A minibinder against an SRPBCC family protein

A phenylalanine sits at the start of a helix in our target, an SRPBCC family protein from Actinomycetota. That helix and the loops around it form the site for an 84-residue minibinder. All structures and binding effects here are model predictions, and experiments might show something different.

Target sequence: MAESVKDSIDISATAEEIFDVATDFEKYPEWNPQIKKVKILETDEDGYATEVWFEVDAKVRKVKYTLEYDYSKWPKGYSWKLVEGDVKKLSGSYKFDEFEDVTDVTYQLSIDPGFSVPGFLKRQGEKQIVKGALEDLKKRVEKG

Starting binder: SVEYDPNLDGEDAANDEPVTEENRRELAEYLENISPERYQDFTEFLIALASYIMQHPRIRRKAMDLLLLVLRTIAILRRRIAAQ

Modelled complex:
Amino acid sequence: MAESVKDSIDISATAEEIFDVATDFEKYPEWNPQIKKVKILETDEDGYATEVWFEVDAKVRKVKYTLEYDYSKWPKGYSWKLVEGDVKKLSGSYKFDEFEDVTDVTYQLSIDPGFSVPGFLKRQGEKQIVKGALEDLKKRVEKG
Amino acid sequence: SVEYDPNLDGEDAANDEPVTEENRRELAEYLENISPERYQDFTEFLIALASYIMQHPRIRRKAMDLLLLVLRTIAILRRRIAAQ
Repeated sequence: MAESVKDSIDISATAEEIFDVATDFEKYPEWNPQIKKVKILETDEDGYATEVWFEVDAKVRKVKYTLEYDYSKWPKGYSWKLVEGDVKKLSGSYKFDEFEDVTDVTYQLSIDPGFSVPGFLKRQGEKQIVKGALEDLKKRVEKG
Repeated sequence: SVEYDPNLDGEDAANDEPVTEENRRELAEYLENISPERYQDFTEFLIALASYIMQHPRIRRKAMDLLLLVLRTIAILRRRIAAQ
């Protein structure tokens, strides 16, 4: 019923290197073309952003939301959930399984837009976001 | 060195879900029953989906049936909105 979508990709980097790229939120507009603005609202004692506001260009309008991040599994992954914004629910996670000089990166995502949509389109929407995010992260990490 | 990932390069059938006739019937029924107050919301959802597919060439190539369905559905909803 409320199933999340996940997929994975191999990235030629350490878990820590991928973690650092994925959590460098202020640089997201450089490699995520739909992300227009990012604001770090809170940080922890180690300087990791624990609450981040995003503005995304969904072509017909801008979508805004604030996410809260949990780094308790560092460097093996992290998770996030919606604080507030233009969707009803949003949650996801990265899992980083490092072996030698390659890391298997698993991305999991669930979005509730706040109104009923055909289930197959919701799953396809989540699937396309997950695939695109993994491809974009791989390119950013491996291209340097 | 860089490892080849057969699940992502060229053949990604594990992540490829074609649009079925059941999916098309589900959408048709949804379009029959959707309230006019939701037309803009659903249109925006569909545009976001189409935009994401179009921005990722490898995905676009594997999801052409889905993209075409989404674009046609957007056109239907836009005509309904204009008729109000």

Each variant carries one mutation in the binder and is compared with the parent sequence, the best design up to that point.

Is E26M predicted to enhance affinity, reduce it, or leave it alone? To reduce it, sharply. Glu26, in the binder's first helix, lies against the target's Pro118 and Phe120 and hydrogen-bonds to the backbone of Gly119. Methionine keeps only Phe120, and the binder moves. Losing that polar anchor may be part of the cost.

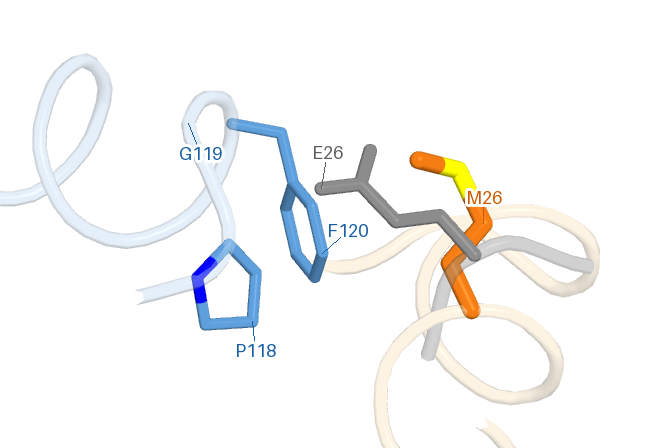
E26M beside the target's Pro118, Gly119 and Phe120, with the old side chain gray, the new one orange and target residues blue. The close-ups each come from a single predicted structure, whose polar contacts are dashed; some don't hold up in repeat predictions, and the text doesn't count them.

What is the predicted effect of S1T on binding? Neutral. Neither serine nor threonine at the binder's N-terminus keeps hold of the target, so the extra methyl group probably has little to act on.

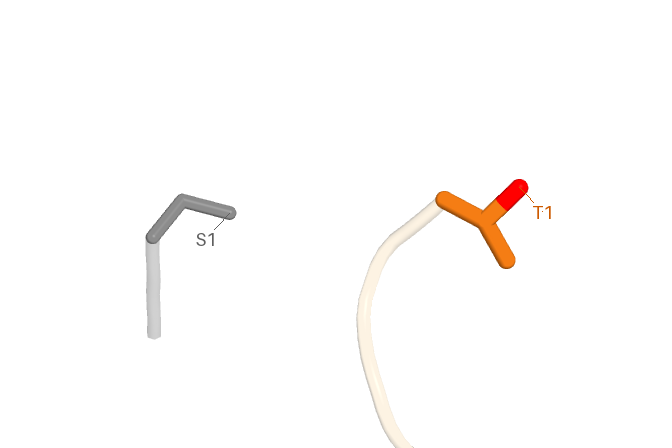
S1T, with no target residue near enough to draw.

How is the R38N variant expected to bind compared with the parent sequence? About as tightly. Arg38, in the binder's second helix, rests against the target's Phe115, which the shorter asparagine only grazes. The binder's Phe45 now reaches that ring and may compensate. The parent sequence stands.

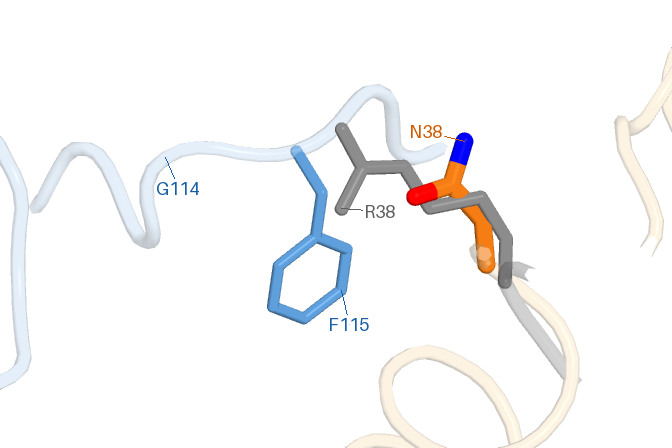
R38N near the target's Gly114 and Phe115.

Would you class L49A as enhancing, reducing or neutral for predicted affinity? Reducing. Leu49, in the second helix, brushes the target's Leu121, Gln124, Gly125 and Gln128. Alanine loses touch and the binder resettles, suggesting that even loosely fitted bulk helps to seat it.

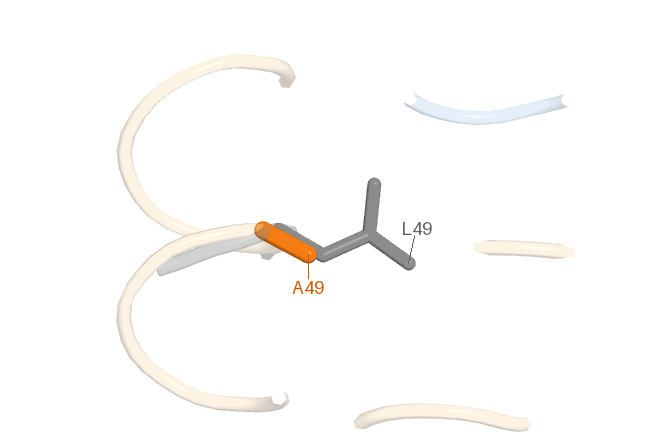
L49A, with no target residue in drawing range.

What is the modelled effect of H56R on binding? Positive. His56, in the loop after the binder's second helix, touches the target's Gly132 and hydrogen-bonds to Asp136. Arginine hydrogen-bonds to the Gly132 backbone and forms salt bridges with Glu135 and Asp136. A long, positively charged side chain seems well matched to this acidic patch, though the binder also moves and contacts change elsewhere. This variant becomes the parent sequence.

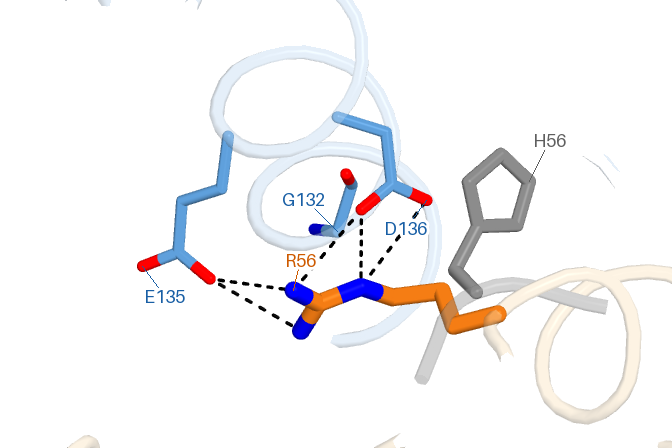
H56R with the target's Gly132, Glu135 and Asp136.

How should the A48G variant bind, according to the prediction? More weakly than its parent. Ala48, in the second helix, just reaches the target's Val87, while glycine makes no lasting contact. So slight a touch explains little, and glycine's tendency to loosen helices may matter more.

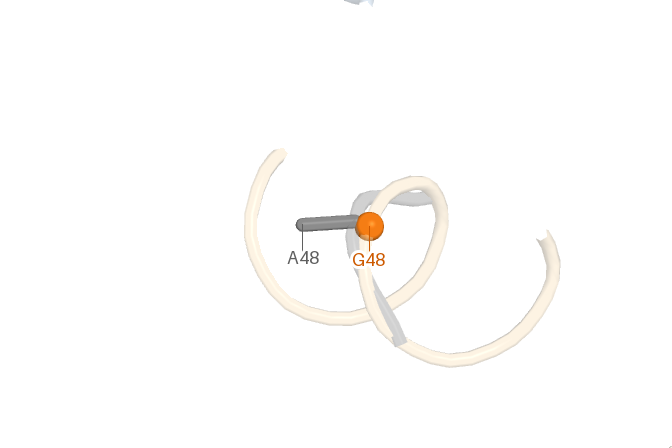
A48G, with no target residue close enough to show.

Does F45Y raise, lower or preserve predicted affinity? It raises it. Phe45, in the binder's second helix, meets the target's Ile111, Pro113, Val117 and Lys122. Tyrosine keeps Pro113 and Val117 and trades the others for Phe115, as the binder adjusts its position. No hydrogen bond appears for the hydroxyl, so the gain may come from a better fit against this nonpolar loop. The parent sequence now carries H56R and F45Y.

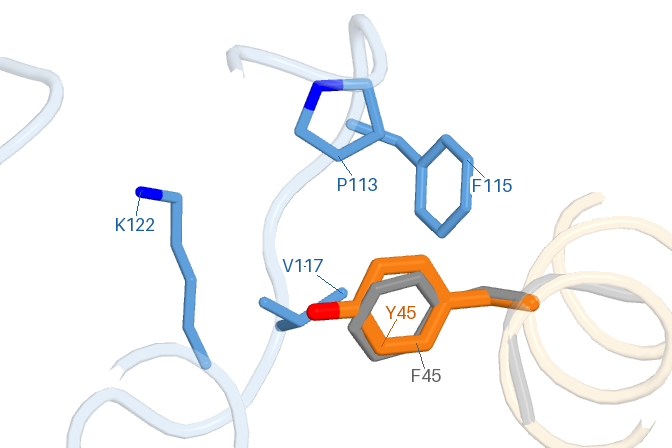
F45Y among the target's Pro113, Phe115, Val117 and Lys122.

What verdict describes the predicted effect of L27V on binding? Negative. Leucine and valine both touch the target's Phe120 from the first helix, so that contact alone does not explain it. Valine is shorter and less comfortable in helices, which may be why the binder shifts and its Asn23 loses a hydrogen bond to the target's Gln124.

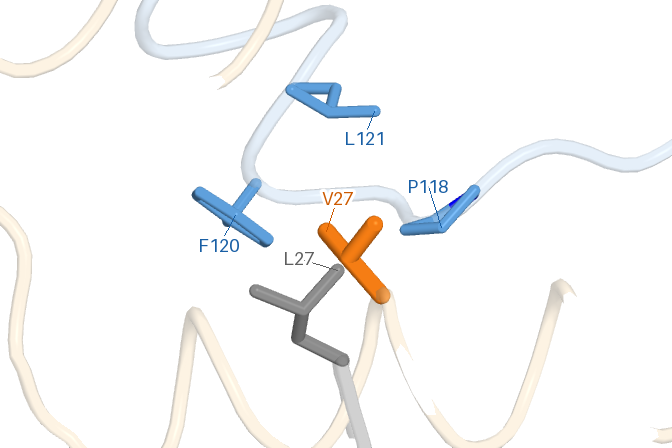
L27V near the target's Pro118, Phe120 and Leu121.

How does the modelled binding of L69D compare with the parent's? It is weaker. Leu69, in the binder's third helix, also leans on the target's Phe120, and aspartate gives up that contact. A short, charged side chain is probably a poor replacement beside an aromatic ring.

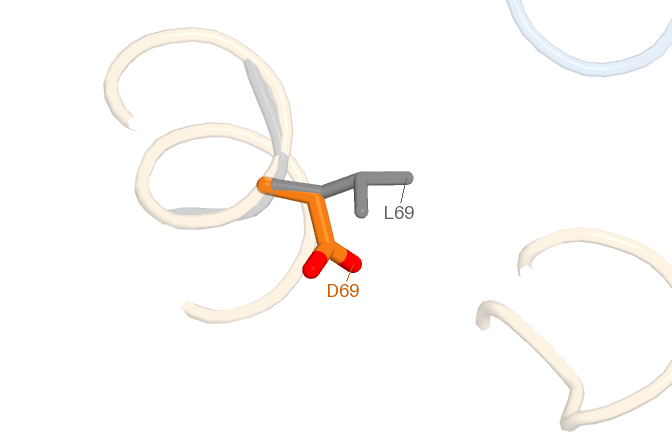
L69D, with no target residue near enough to draw.

Is L66A expected to be affinity-enhancing, affinity-reducing or neutral? Strongly affinity-reducing. Leu66 extends from the third helix to the target's Gln124, which alanine fails to reach. The binder moves, and its Leu46 parts from the target's Leu121. The leucine may therefore support the surrounding interface as well as making its own contact.

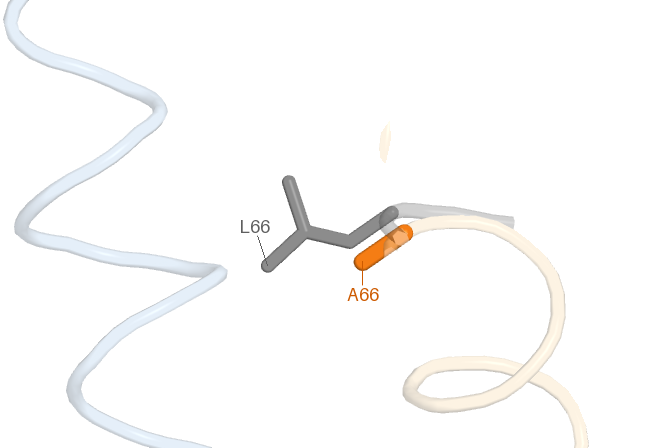
L66A, with no target residue in drawing range.

How is I59Y predicted to affect binding? Negatively, and by a wide margin. Ile59, in the third helix, nestles against the target's Gln128, Lys131 and Gly132. Tyrosine holds none of them, and the binder is displaced. The space seems to suit a compact nonpolar side chain better than a long ring.

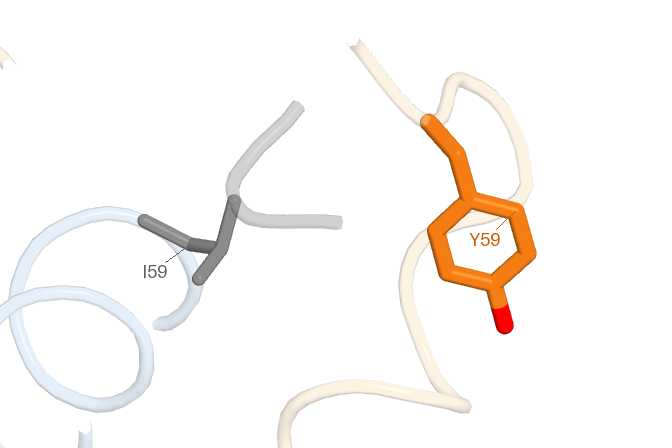
I59Y, with no target residue close enough to show.

How is the R38Q variant predicted to bind beside the parent sequence? More weakly. Glutamine only skims the target's Phe115, where Arg38 lay against it. Asparagine gave up the same contact with little effect in an earlier parent, so this loss does not fully explain the result.

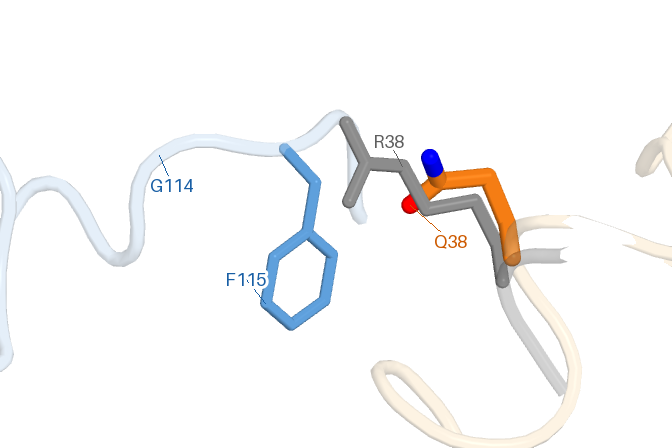
R38Q near the target's Gly114 and Phe115.

Where does E44I fall in predicted affinity: enhancing, reducing or neutral? Reducing. Glu44, in the second helix, touches the target's Val60, and isoleucine touches both Val60 and Arg61, so lost contact is not the explanation. Glutamate formed a salt bridge with Arg61 in the starting design, and its charge may still be useful nearby.

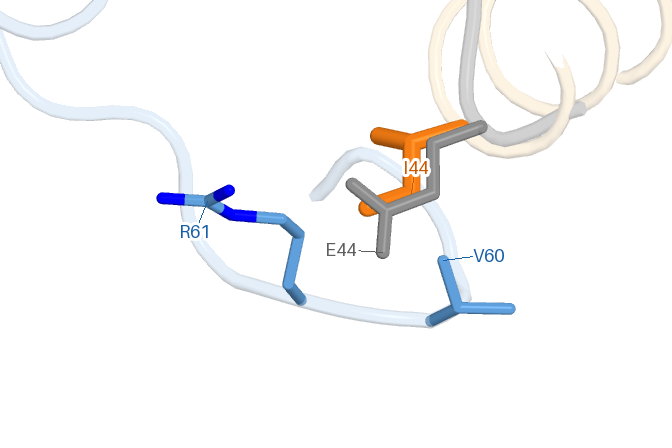
E44I beside the target's Val60 and Arg61.

What is the computed effect of I53Q on binding, in brief? Strongly negative. Ile53, in the second helix, contacts the target's Gln128, and so does glutamine. Yet the binder shifts, and its Asp16 loses a salt bridge to the target's Lys131. Perhaps a nonpolar side chain is needed here to hold the binder's own helices in place.

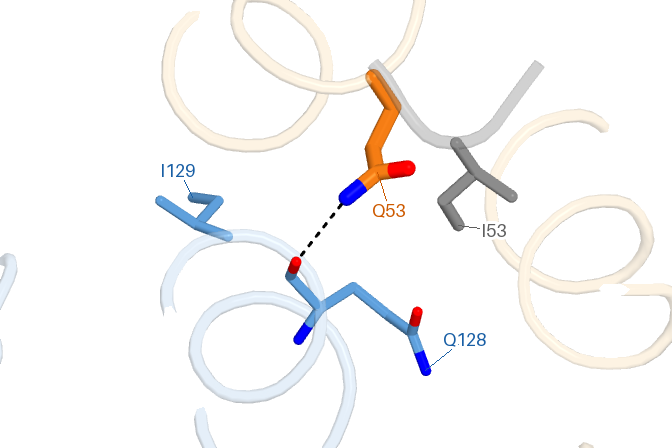
I53Q with the target's Gln128 and Ile129.

How tightly should I59Q bind, relative to the parent, in the prediction? Far less tightly. Glutamine retains the target's Gln128 but lets go of Lys131 and Gly132. Taken with the tyrosine variant, this suggests that both the shape and the nonpolar character of Ile59 matter.

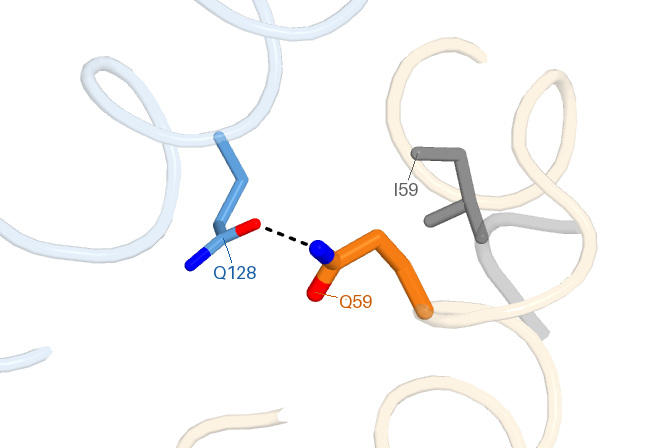
I59Q beside the target's Gln128.

Does Y52I enhance, reduce or maintain the expected affinity? It reduces it greatly. Tyr52, in the binder's second helix, touches the target's Gln34, Ile129 and Gly132 and hydrogen-bonds to the backbone at Ile129 and Ala133. Isoleucine meets Ile111 and Ile129 but has no side-chain group for hydrogen bonding. Nonpolar contact alone apparently cannot replace the ring and its hydroxyl.

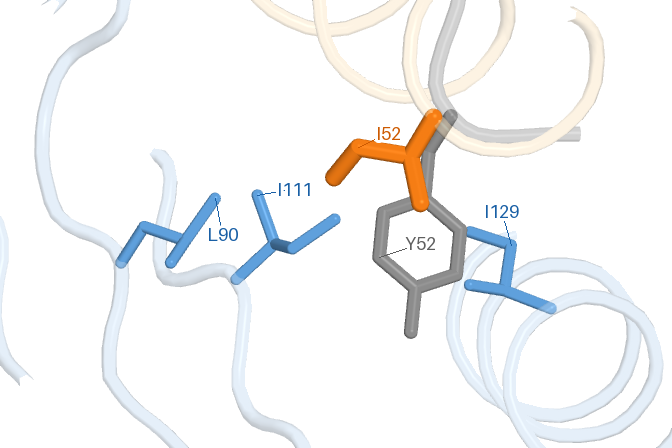
Y52I among the target's Leu90, Ile111 and Ile129.

What is the predicted effect of L49M on binding? Neutral. Methionine lies over the target's Gly125 as Leu49 does in this parent, although the binder moves. Set beside the alanine variant, this suggests that the position needs nonpolar bulk but is flexible about shape. Leucine stays.

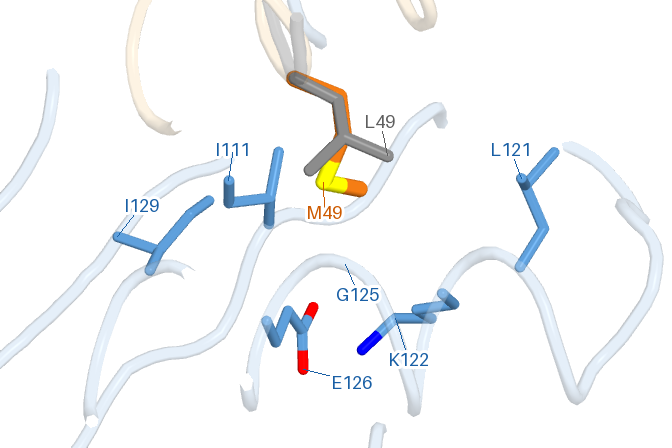
L49M near the target's Leu121, Gly125 and Ile129.

How does the Y30K variant bind in the model, compared with the parent sequence? Much more weakly. Tyr30, in the first helix, covers the target's Ser116, Val117 and Pro118 and hydrogen-bonds to the Ser116 backbone. Lysine preserves the hydrogen bond but loses Val117, so the broad face of the ring is probably what this loop favors.

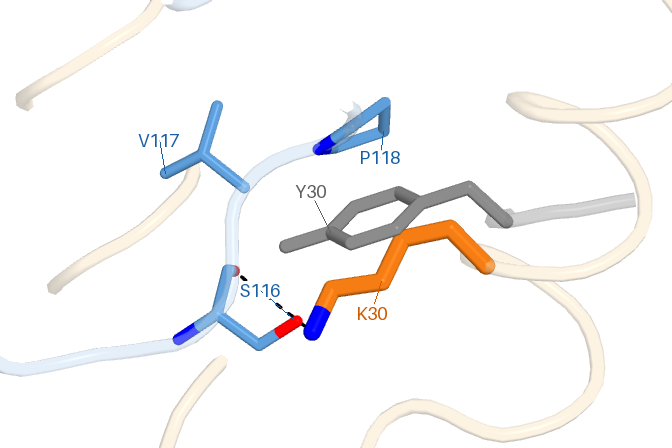
Y30K against the target's Ser116, Val117 and Pro118.

The best design overall carries H56R and F45Y. It is predicted to bind far better than the starting design, with a confidently modelled interface.

Final binder: SVEYDPNLDGEDAANDEPVTEENRRELAEYLENISPERYQDFTEYLIALASYIMQRPRIRRKAMDLLLLVLRTIAILRRRIAAQ

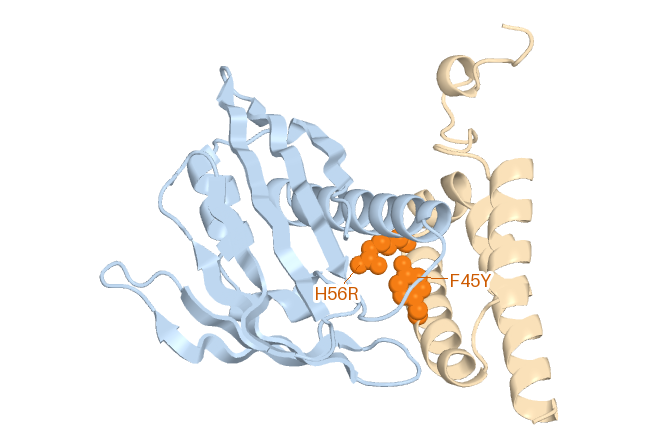
The final complex, with the target pale blue, the binder pale orange and the side chains changed from the start as orange spheres.

What, then, does this target want from a binder? The predictions favor aromatic side chains against its loop from Pro113 to Pro118, supplied by the binder's Tyr30 and Tyr45. Around the target's Phe120, they favor leucines at binder positions 27 and 69, with Glu26 reaching the neighboring backbone. Along the target helix from Gln124 to Gly132, they favor the binder's nonpolar Ile53, Ile59 and Leu66, with leucine or methionine at 49. Farther along, they favor the binder's Tyr52 for its backbone hydrogen bonds, and Arg56, which in the final design pairs with the target's Asp136 and hydrogen-bonds to its Gln34.

The predictions argue against shrinking the binder's interface leucines, replacing its nonpolar anchors with polar residues, putting tyrosine at 59 or glycine at 48, and exchanging Glu26 or Glu44 for nonpolar side chains. Arg38 is the safer choice at a position with mixed results, and threonine for serine at the N-terminus makes little predicted difference.